# Nanobody design against an Amniculibacterium four-helix bundle

Target, a four-helix bundle protein from Amniculibacterium (possibly one domain of it): MERSKRFRNNNFQSIGRFPKIEQYGITNQIRRVTFSISANIAEGISRKTNADKARFINQAYSSSIEVLNFLIISHELTWIETEKYIELRKKIESITNKLNSFYNKLKNNDNLTT

Starting binder, a 120-residue nanobody: QVQLQESGGGLVQAGGSLRLSCAASGRSLSDFAVAWFRQTPGKEREFVAAITLNGDSTLYADSVKGRLTISRGNAKNTVSLQMNVLKPDDTAVYYCAAVLLGSDDGSRYWGQGTQVTVSS

The predicted pose of the binder on its target:
Amino acid sequence: MERSKRFRNNNFQSIGRFPKIEQYGITNQIRRVTFSISANIAEGISRKTNADKARFINQAYSSSIEVLNFLIISHELTWIETEKYIELRKKIESITNKLNSFYNKLKNNDNLTT
Amino acid sequence: QVQLQESGGGLVQAGGSLRLSCAASGRSLSDFAVAWFRQTPGKEREFVAAITLNGDSTLYADSVKGRLTISRGNAKNTVSLQMNVLKPDDTAVYYCAAVLLGSDDGSRYWGQGTQVTVSS
């Protein structure tokens, strides 16, 4: 017998599995950062020069990668349920894909880099 | 089946430094995401820092940013928490936790804890 496949819940020490912060504060933090990235993209797109646009787009892209990293770590730590993680990851990956595509268009329209 | 043992705690004056270590036996920590938590009596456990399974990303609680550094010890099957500029508010029992990637219920393995006491 036996094993251990039955990890005994009564053998958990004092530590709970889901700290309160991960259910509430983490979701709000990710949501606020995601909205901030979207707002910065809209502001950057309104700029006149390709150099200003590209700078804002690179900044927003870097921020979006930070959010993705935060989501991955939070999911690995089981702070975010898999269903919610998949939802949020799709949103942030859509943003990063659009940013990358836009940056490439700015580079191609400037006729410049390979 | 991994066993975790924290070490490196102790008494230190405010402004001082300590390095905590979480050593694993039975299985490689490379299979796990690893996090540090701390707890003072009468309060909920507080997240401190985490490092991804492959070591390329870290996360810190706002209360410790810039003062603490989590890293993996590649040769010793350890994860370390370097703690600088310690404050009395950092006094707590520090626990490491390992979370197995791919587990379906988020099972965690915990160490016994190591006491850190910061005197003024």
């Amino acid at each position: 017998m036996e094993r251990s496949k039955r990890f005994r819940n009564n053998n958990f020490q004092s530590i709970g599995r889901f700290p309160k912060i991960e259910q509430y504060g983490i979701t709000n933090q990710i949501r606020r950062v995601t909205f901030s990235i979207s707002a910065n993209i809209a502001e950057g797109i309104s700029r006149k020069t390709n150099a200003d646009k590209a700078r804002f787009i690179n900044q927003a892209y870097s921020s979006s990668i930070e959010v993705l990293n935060f989501l991955i770590i939070s999911h690995e730590l089981t702070w975010i349920e898999t269903e919610k993680y998949i939802e949020l990851r799709k949103k942030i990956e859509s943003i990063t894909n659009k940013l990358n595509s836009f940056y490439n268009k700015l580079k191609n329209n400037d006729n410049l880099t390979t | 089946q991994v066993q975790l043992q924290e070490s490196g705690g102790g008494l230190v004056q405010a402004g001082g430094s300590l390095r905590l270590s979480c050593a694993a036996s039975g299985r490689s920590l490379s299979d796990f995401a690893v996090a540090w938590f701390r707890q003072t009596p009468g309060k909920e456990r507080e997240f401190v820092a985490a490092i991804t399974l492959n070591g390329d990303s870290t996360l810190y609680a706002d209360s410790v940013k810039g003062r603490l550094t989590i890293s993996r010890g590649n040769a010793k099957n350890t994860v370390s928490l370097q703690m600088n500029v310690l404050k009395p508010d950092d006094t707590a029992v520090y626990y490491c936790a390992a979370v197995l990637l791919g587990s379906d219920d988020g099972s965690r393995y915990w160490g016994q804890g190591t006491q850190v006491t910061v005197s003024s």

The site comprised the target's helical residues I21, E22, I26, Q29, R32, N69, F70, I72, I73, H75, E76, L77 and T82, together with loop residues Y24, G25 and T78 to E81. Numbering is sequential along each chain and follows no antibody scheme.

All structures and binding outcomes here were computed, not measured. Each variant was built on and compared with the best design so far, called the reference. The first reference was the starting binder, which could not be placed reliably on the target.

## 1. S57N+R108Q

With S57N+R108Q introduced, the predicted verdict for binding was impairment. The edits lengthened a polar side chain in CDR2 and removed a positive charge from CDR3. Neither design had a dependable pose, so contacts could not explain the result.

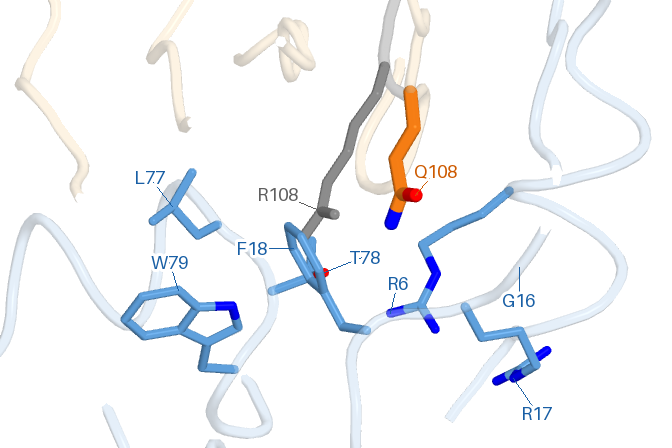
R108Q near target R17, F18, L77 and W79, with the old side chain gray, the new one orange and target residues blue. In every panel, a dashed line is a polar contact in that particular model; the text goes by what most predictions agree on, which may be fewer bonds.

## 2. T52S+L59E

T52S+L59E seemed, in the prediction, to diminish affinity. CDR2 lost a methyl group and exchanged a hydrophobic side chain for an acid. Placement was again too uncertain to interpret, and the starting binder remained the reference.

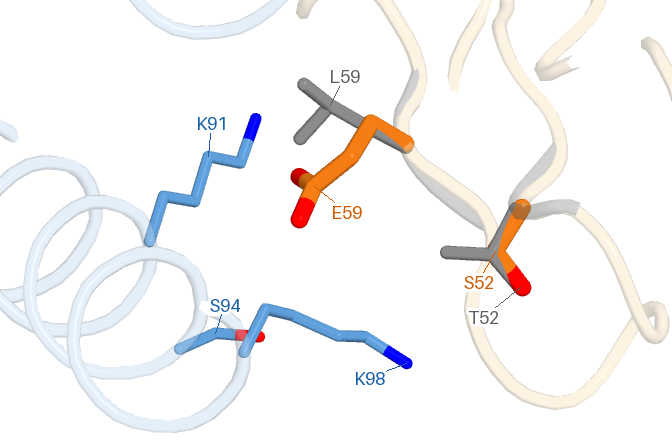
T52S+L59E near target K91, S94 and K98, with the old binder laid onto the new pose.

## 3. L101R

Predicted affinity following L101R turned out far higher. The binder now had a discernible pose, with the new CDR3 arginine resting against target H75. Arginine's long stem and hydrogen-bonding tip may have suited this polar helix end better than leucine. This variant became the reference.

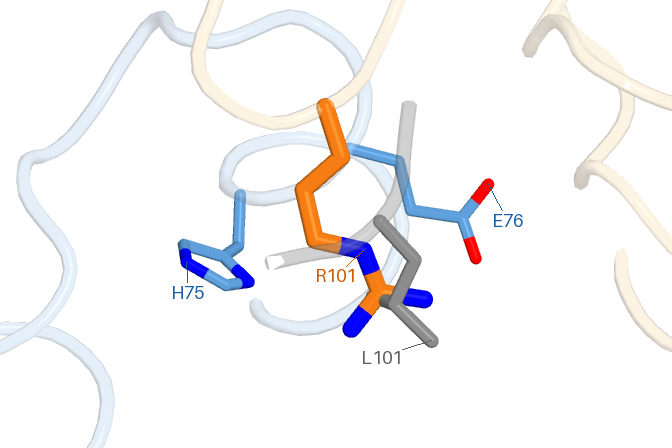
L101R beside target H75 and E76.

## 4. L53K+S57I

Introducing L53K+S57I into CDR2 increased the binder's predicted affinity. Like the leucine, K53 lay against target E76 and hydrogen-bonded to it through its own backbone, but it also brought a positive charge near that acid. S57 had only grazed target N69 and I73, whereas I57 packed against both and against I72, a plausible hydrophobic gain.

Elsewhere, binder L59 gained contact with target W79, and R101 bonded to the backbone of target I80. Neither edit could be credited alone, and both were carried into the new reference.

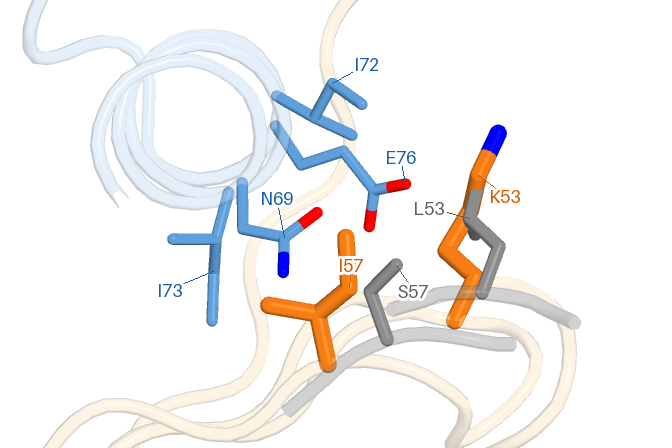
L53K+S57I with target N69, I72, I73 and E76.

## 5. T52L

Modelled affinity after T52L stood far below that of the reference. Both side chains touched target I73 and E76 from CDR2, but with leucine the pose shifted. Binder K53 lost its backbone hydrogen bond to E76, and A33 and A50 lost their packing. Leucine was probably too bulky for the space.

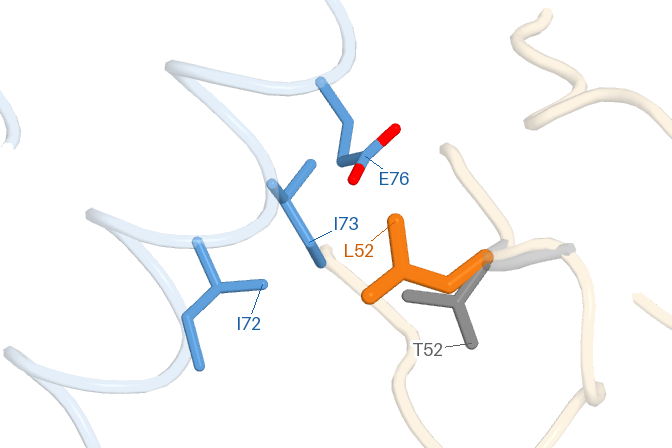
T52L with target I72, I73 and E76, the old binder laid onto the new pose.

## 6. T52N+K53R

With T52N+K53R, the predicted verdict was essentially no change. N52 kept contact with target I73 but not E76, while R53 retained the lysine's contacts and added a salt bridge to E76. Gains and losses may have cancelled, and the pair was not kept.

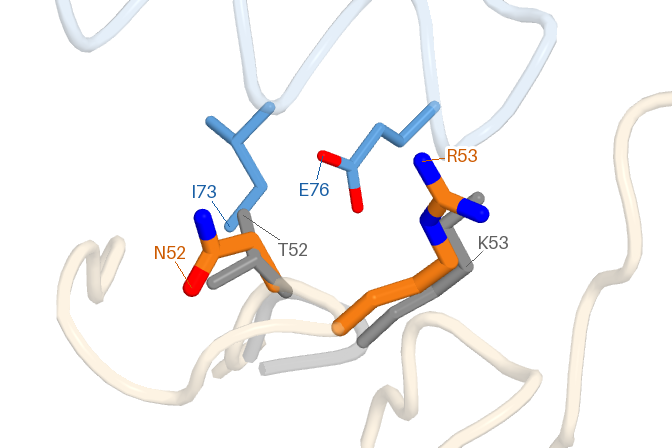
T52N+K53R beside target I73 and E76.

## 7. I57P+V99A

I57P+V99A seemed to leave predicted affinity about intact. P57 held on to target N69 and I72 but lost I73. In CDR3, A99 still reached target L77, as valine had. Smaller nonpolar residues were apparently tolerated here, at least together, but offered no reason to change the reference.

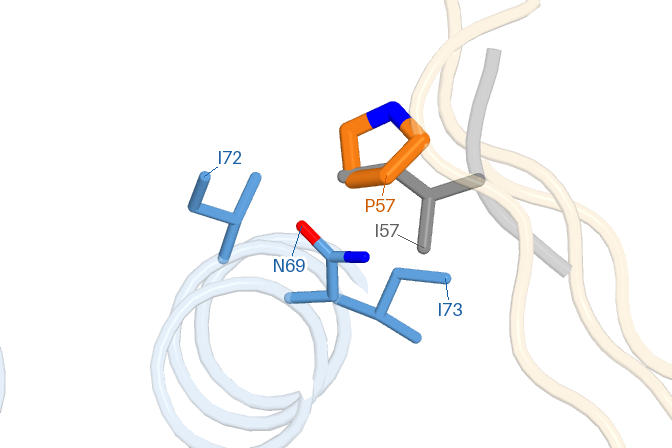
I57P beside target N69, I72 and I73.

## 8. L59Q+R101Q

Computed affinity following L59Q+R101Q turned out lower. In CDR2, L59 had sat among target I26, F70, I73 and W79. Q59 gave up I26 and W79, gaining contact with target N69 and a hydrogen bond to the backbone of E66.

R101 had bonded to target T82 and the backbones of H75 and I80 while lying against H75 and T78. Q101 merely leaned on target E76. Either the lost hydrophobic packing or the lost bonds could have been responsible.

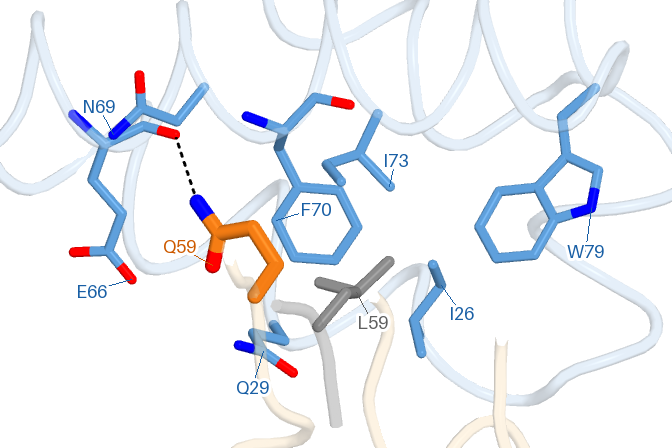
L59Q among target I26, E66, N69, F70, I73 and W79.

## 9. G106L

Introducing G106L into CDR3 left predicted affinity roughly unchanged. The glycine had just brushed target T78, and the leucine found no lasting partner. Its added hydrophobic surface apparently went unused, and the edit was dropped.

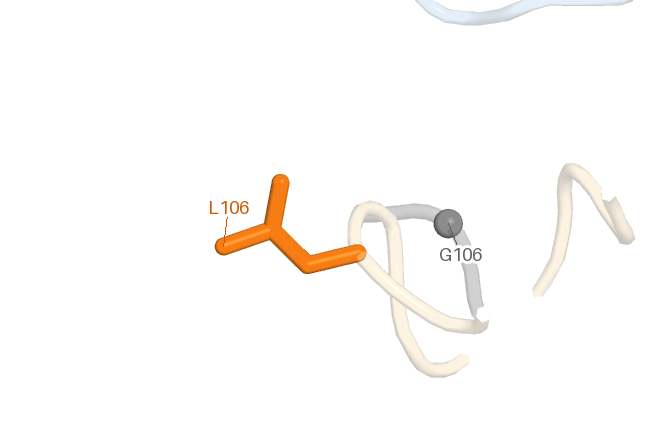
G106L, with the old binder laid onto the new pose and no target residue near enough to draw.

## 10. A35T+V99I

Predicted affinity after A35T+V99I stood about level with that of the reference. Position 35 in CDR1 remained at the fringe of target L77, and I99 packed against that leucine as valine had. The slightly larger side chains found no new partners and were not kept.

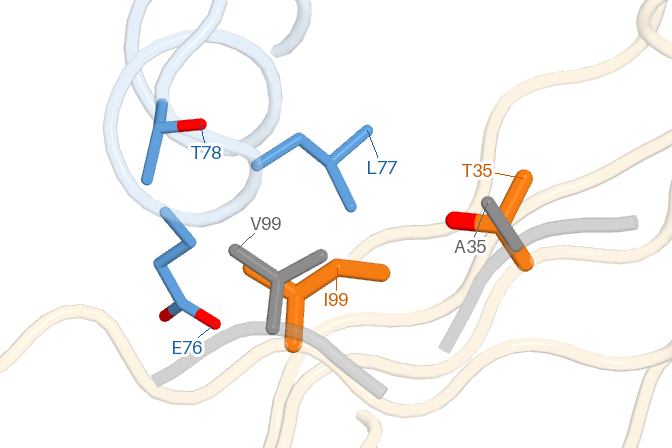
A35T+V99I near target E76, L77 and T78.

## 11. I57W

With I57W, the predicted verdict was impairment. Tryptophan touched the same target residues as isoleucine: N69, I72 and I73. However, binder A50 lost target L77 and L59 lost W79, while other contacts formed. The large ring may have altered how CDR2 sat, though the same two losses had been tolerated in variant 7.

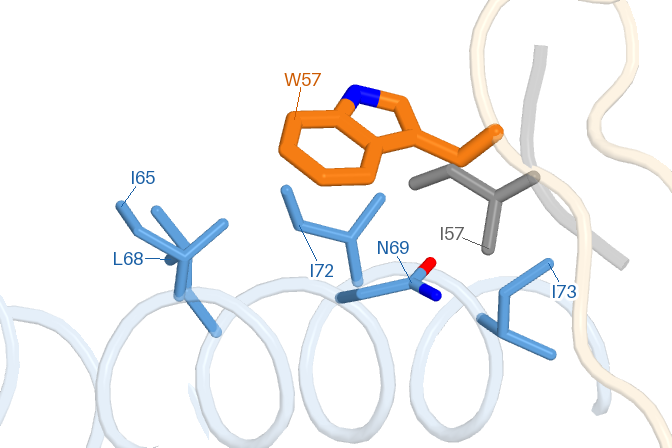
I57W with target I65, L68, N69, I72 and I73.

## 12. V99L+R108E

V99L+R108E seemed to leave modelled affinity much as it was. L99 kept the contact with target L77. R108 had formed a salt bridge with target E22 and hydrogen bonds to T78 and the L77 backbone, whereas E108 paired with target K20. Having both charges nearby may have let the target accommodate the reversal. The reference stayed.

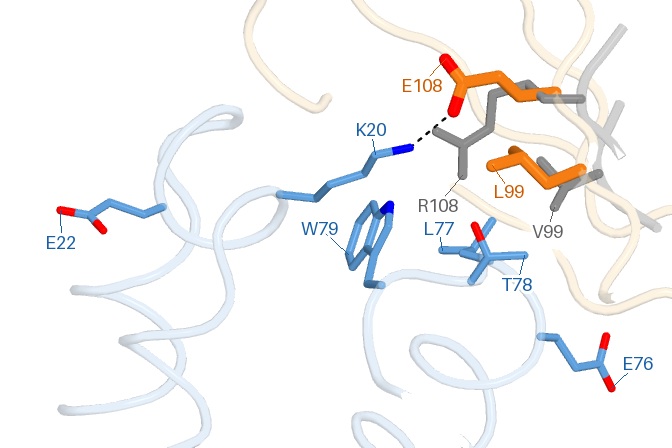
V99L+R108E with target K20, E22, L77 and T78.

## 13. I51E+T58L

Predicted affinity following I51E+T58L turned out far lower. Both CDR2 positions had only marginal contact with target I73, before and after. Yet the pose moved, separating binder A33 and K53 from target E76, and F47 from target I26. Position 51 usually faces a nanobody's core, so an acid there may have disturbed the loop's support, but it was not tested alone.

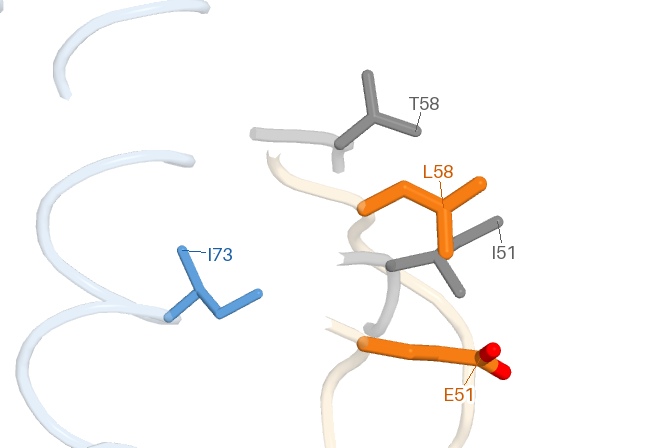
I51E+T58L near target I73.

## 14. R101A

Introducing R101A decreased the binder's predicted affinity. Alanine touched only target E76, forfeiting the bonds to H75, I80 and T82. The pose shifted, and new contacts from binder F37 and R108 to target F18 did not compensate. This single edit supported the view that the arginine anchored CDR3.

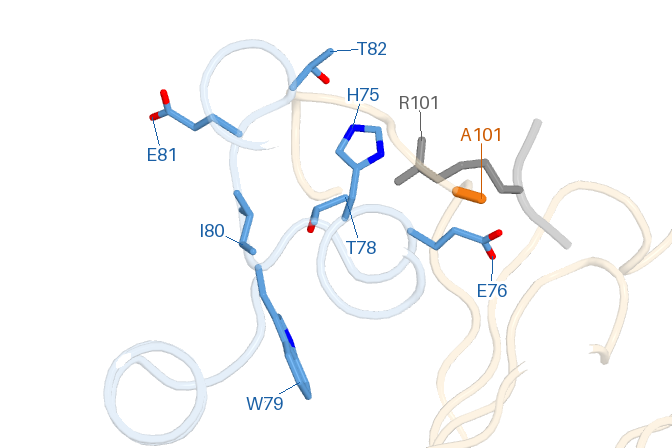
R101A with target H75, E76, T78, I80 and T82.

## 15. L59I+R101F

Computed affinity after L59I+R101F stood far below that of the reference. I59 kept target F70 and I73 but lost I26 and W79. F101 lay against target H75 and E76 without the arginine's hydrogen bonds, and the pose changed. Hydrophobic character alone was apparently not enough, though the loss could not be divided between the edits.

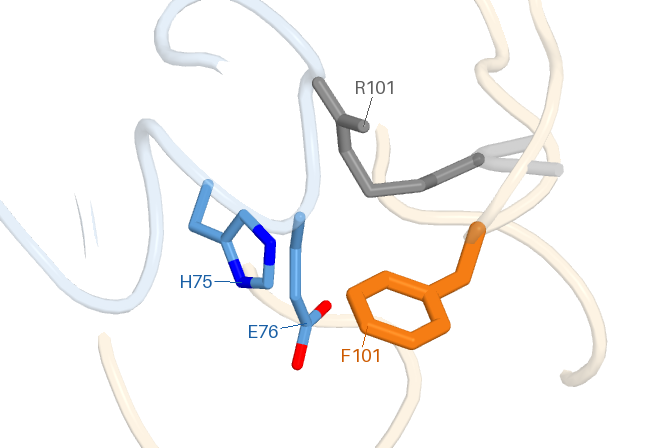
R101F beside target H75 and E76, with the old binder laid onto the new pose.

## 16. T52S+R108L

With T52S+R108L, the predicted verdict was little or no change. S52 only skimmed target I73 and E76, and L108 had no stable target contact. Despite its salt bridge and hydrogen bonds, R108 thus appeared dispensable in this setting. Neither edit was carried forward.

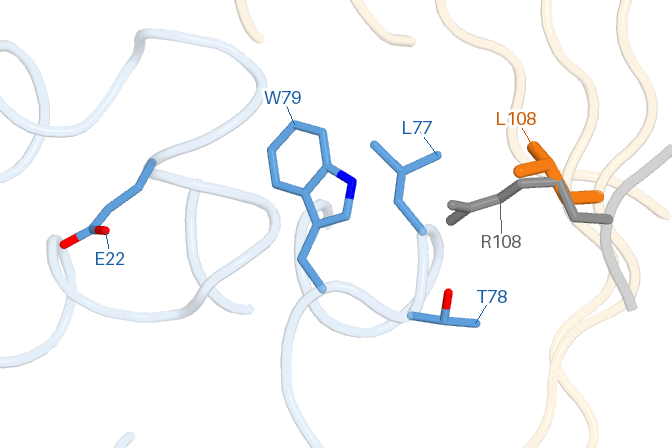
R108L near target E22, L77, T78 and W79.

## 17. K53N

K53N seemed to diminish predicted affinity sharply. Asparagine hardly reached target E76, and the backbone hydrogen bond to it disappeared. Binder R101 also lost its bond to the target H75 backbone. Since leucine, lysine and arginine had all maintained the E76 contacts, a longer nonpolar stretch of side chain may have mattered as well as charge.

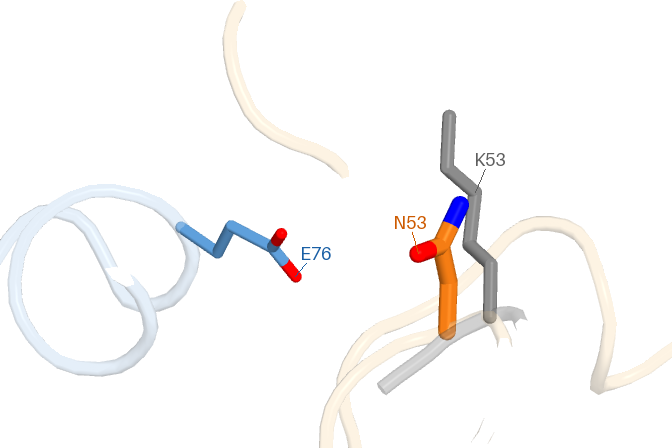
K53N beside target E76.

## The resulting design

The best design was variant 4, carrying L53K+S57I+L101R. Its predicted binding was far better than that of the starting binder, and its interface was modelled with moderate confidence.

Final sequence: QVQLQESGGGLVQAGGSLRLSCAASGRSLSDFAVAWFRQTPGKEREFVAAITKNGDITLYADSVKGRLTISRGNAKNTVSLQMNVLKPDDTAVYYCAAVLRGSDDGSRYWGQGTQVTVSS

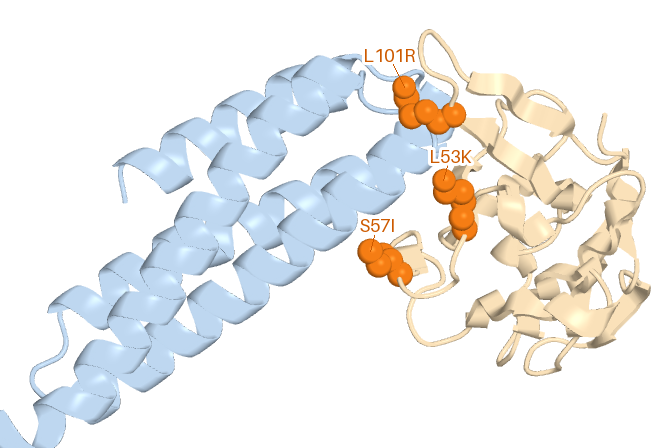
The final complex, with the target pale blue, the binder pale orange and side chains differing from the start as orange spheres.

## What the predictions favored

The clearest preference was for arginine at binder position 101, hydrogen-bonding to target H75, I80 and T82. Position 53 favored a long, basic side chain against target E76. A compact nonpolar residue at 57 suited target N69, I72 and I73. Leucine at 59 fitted the hydrophobic patch of target I26, F70, I73 and W79, although it was never changed alone.

The binder's framework completed the interface, with F47 against target I26 and W79, E44 against I21, F37 against E22, and Y60 and D62 making polar contacts around Q29 and R32. None of these was edited. Binder positions 35, 99, 106 and 108 tolerated some change without gain.

The predictions argued against leucine at 52, where smaller polar residues were accepted, and against asparagine at 53, tryptophan at 57, the I51E+T58L pair and giving up R101.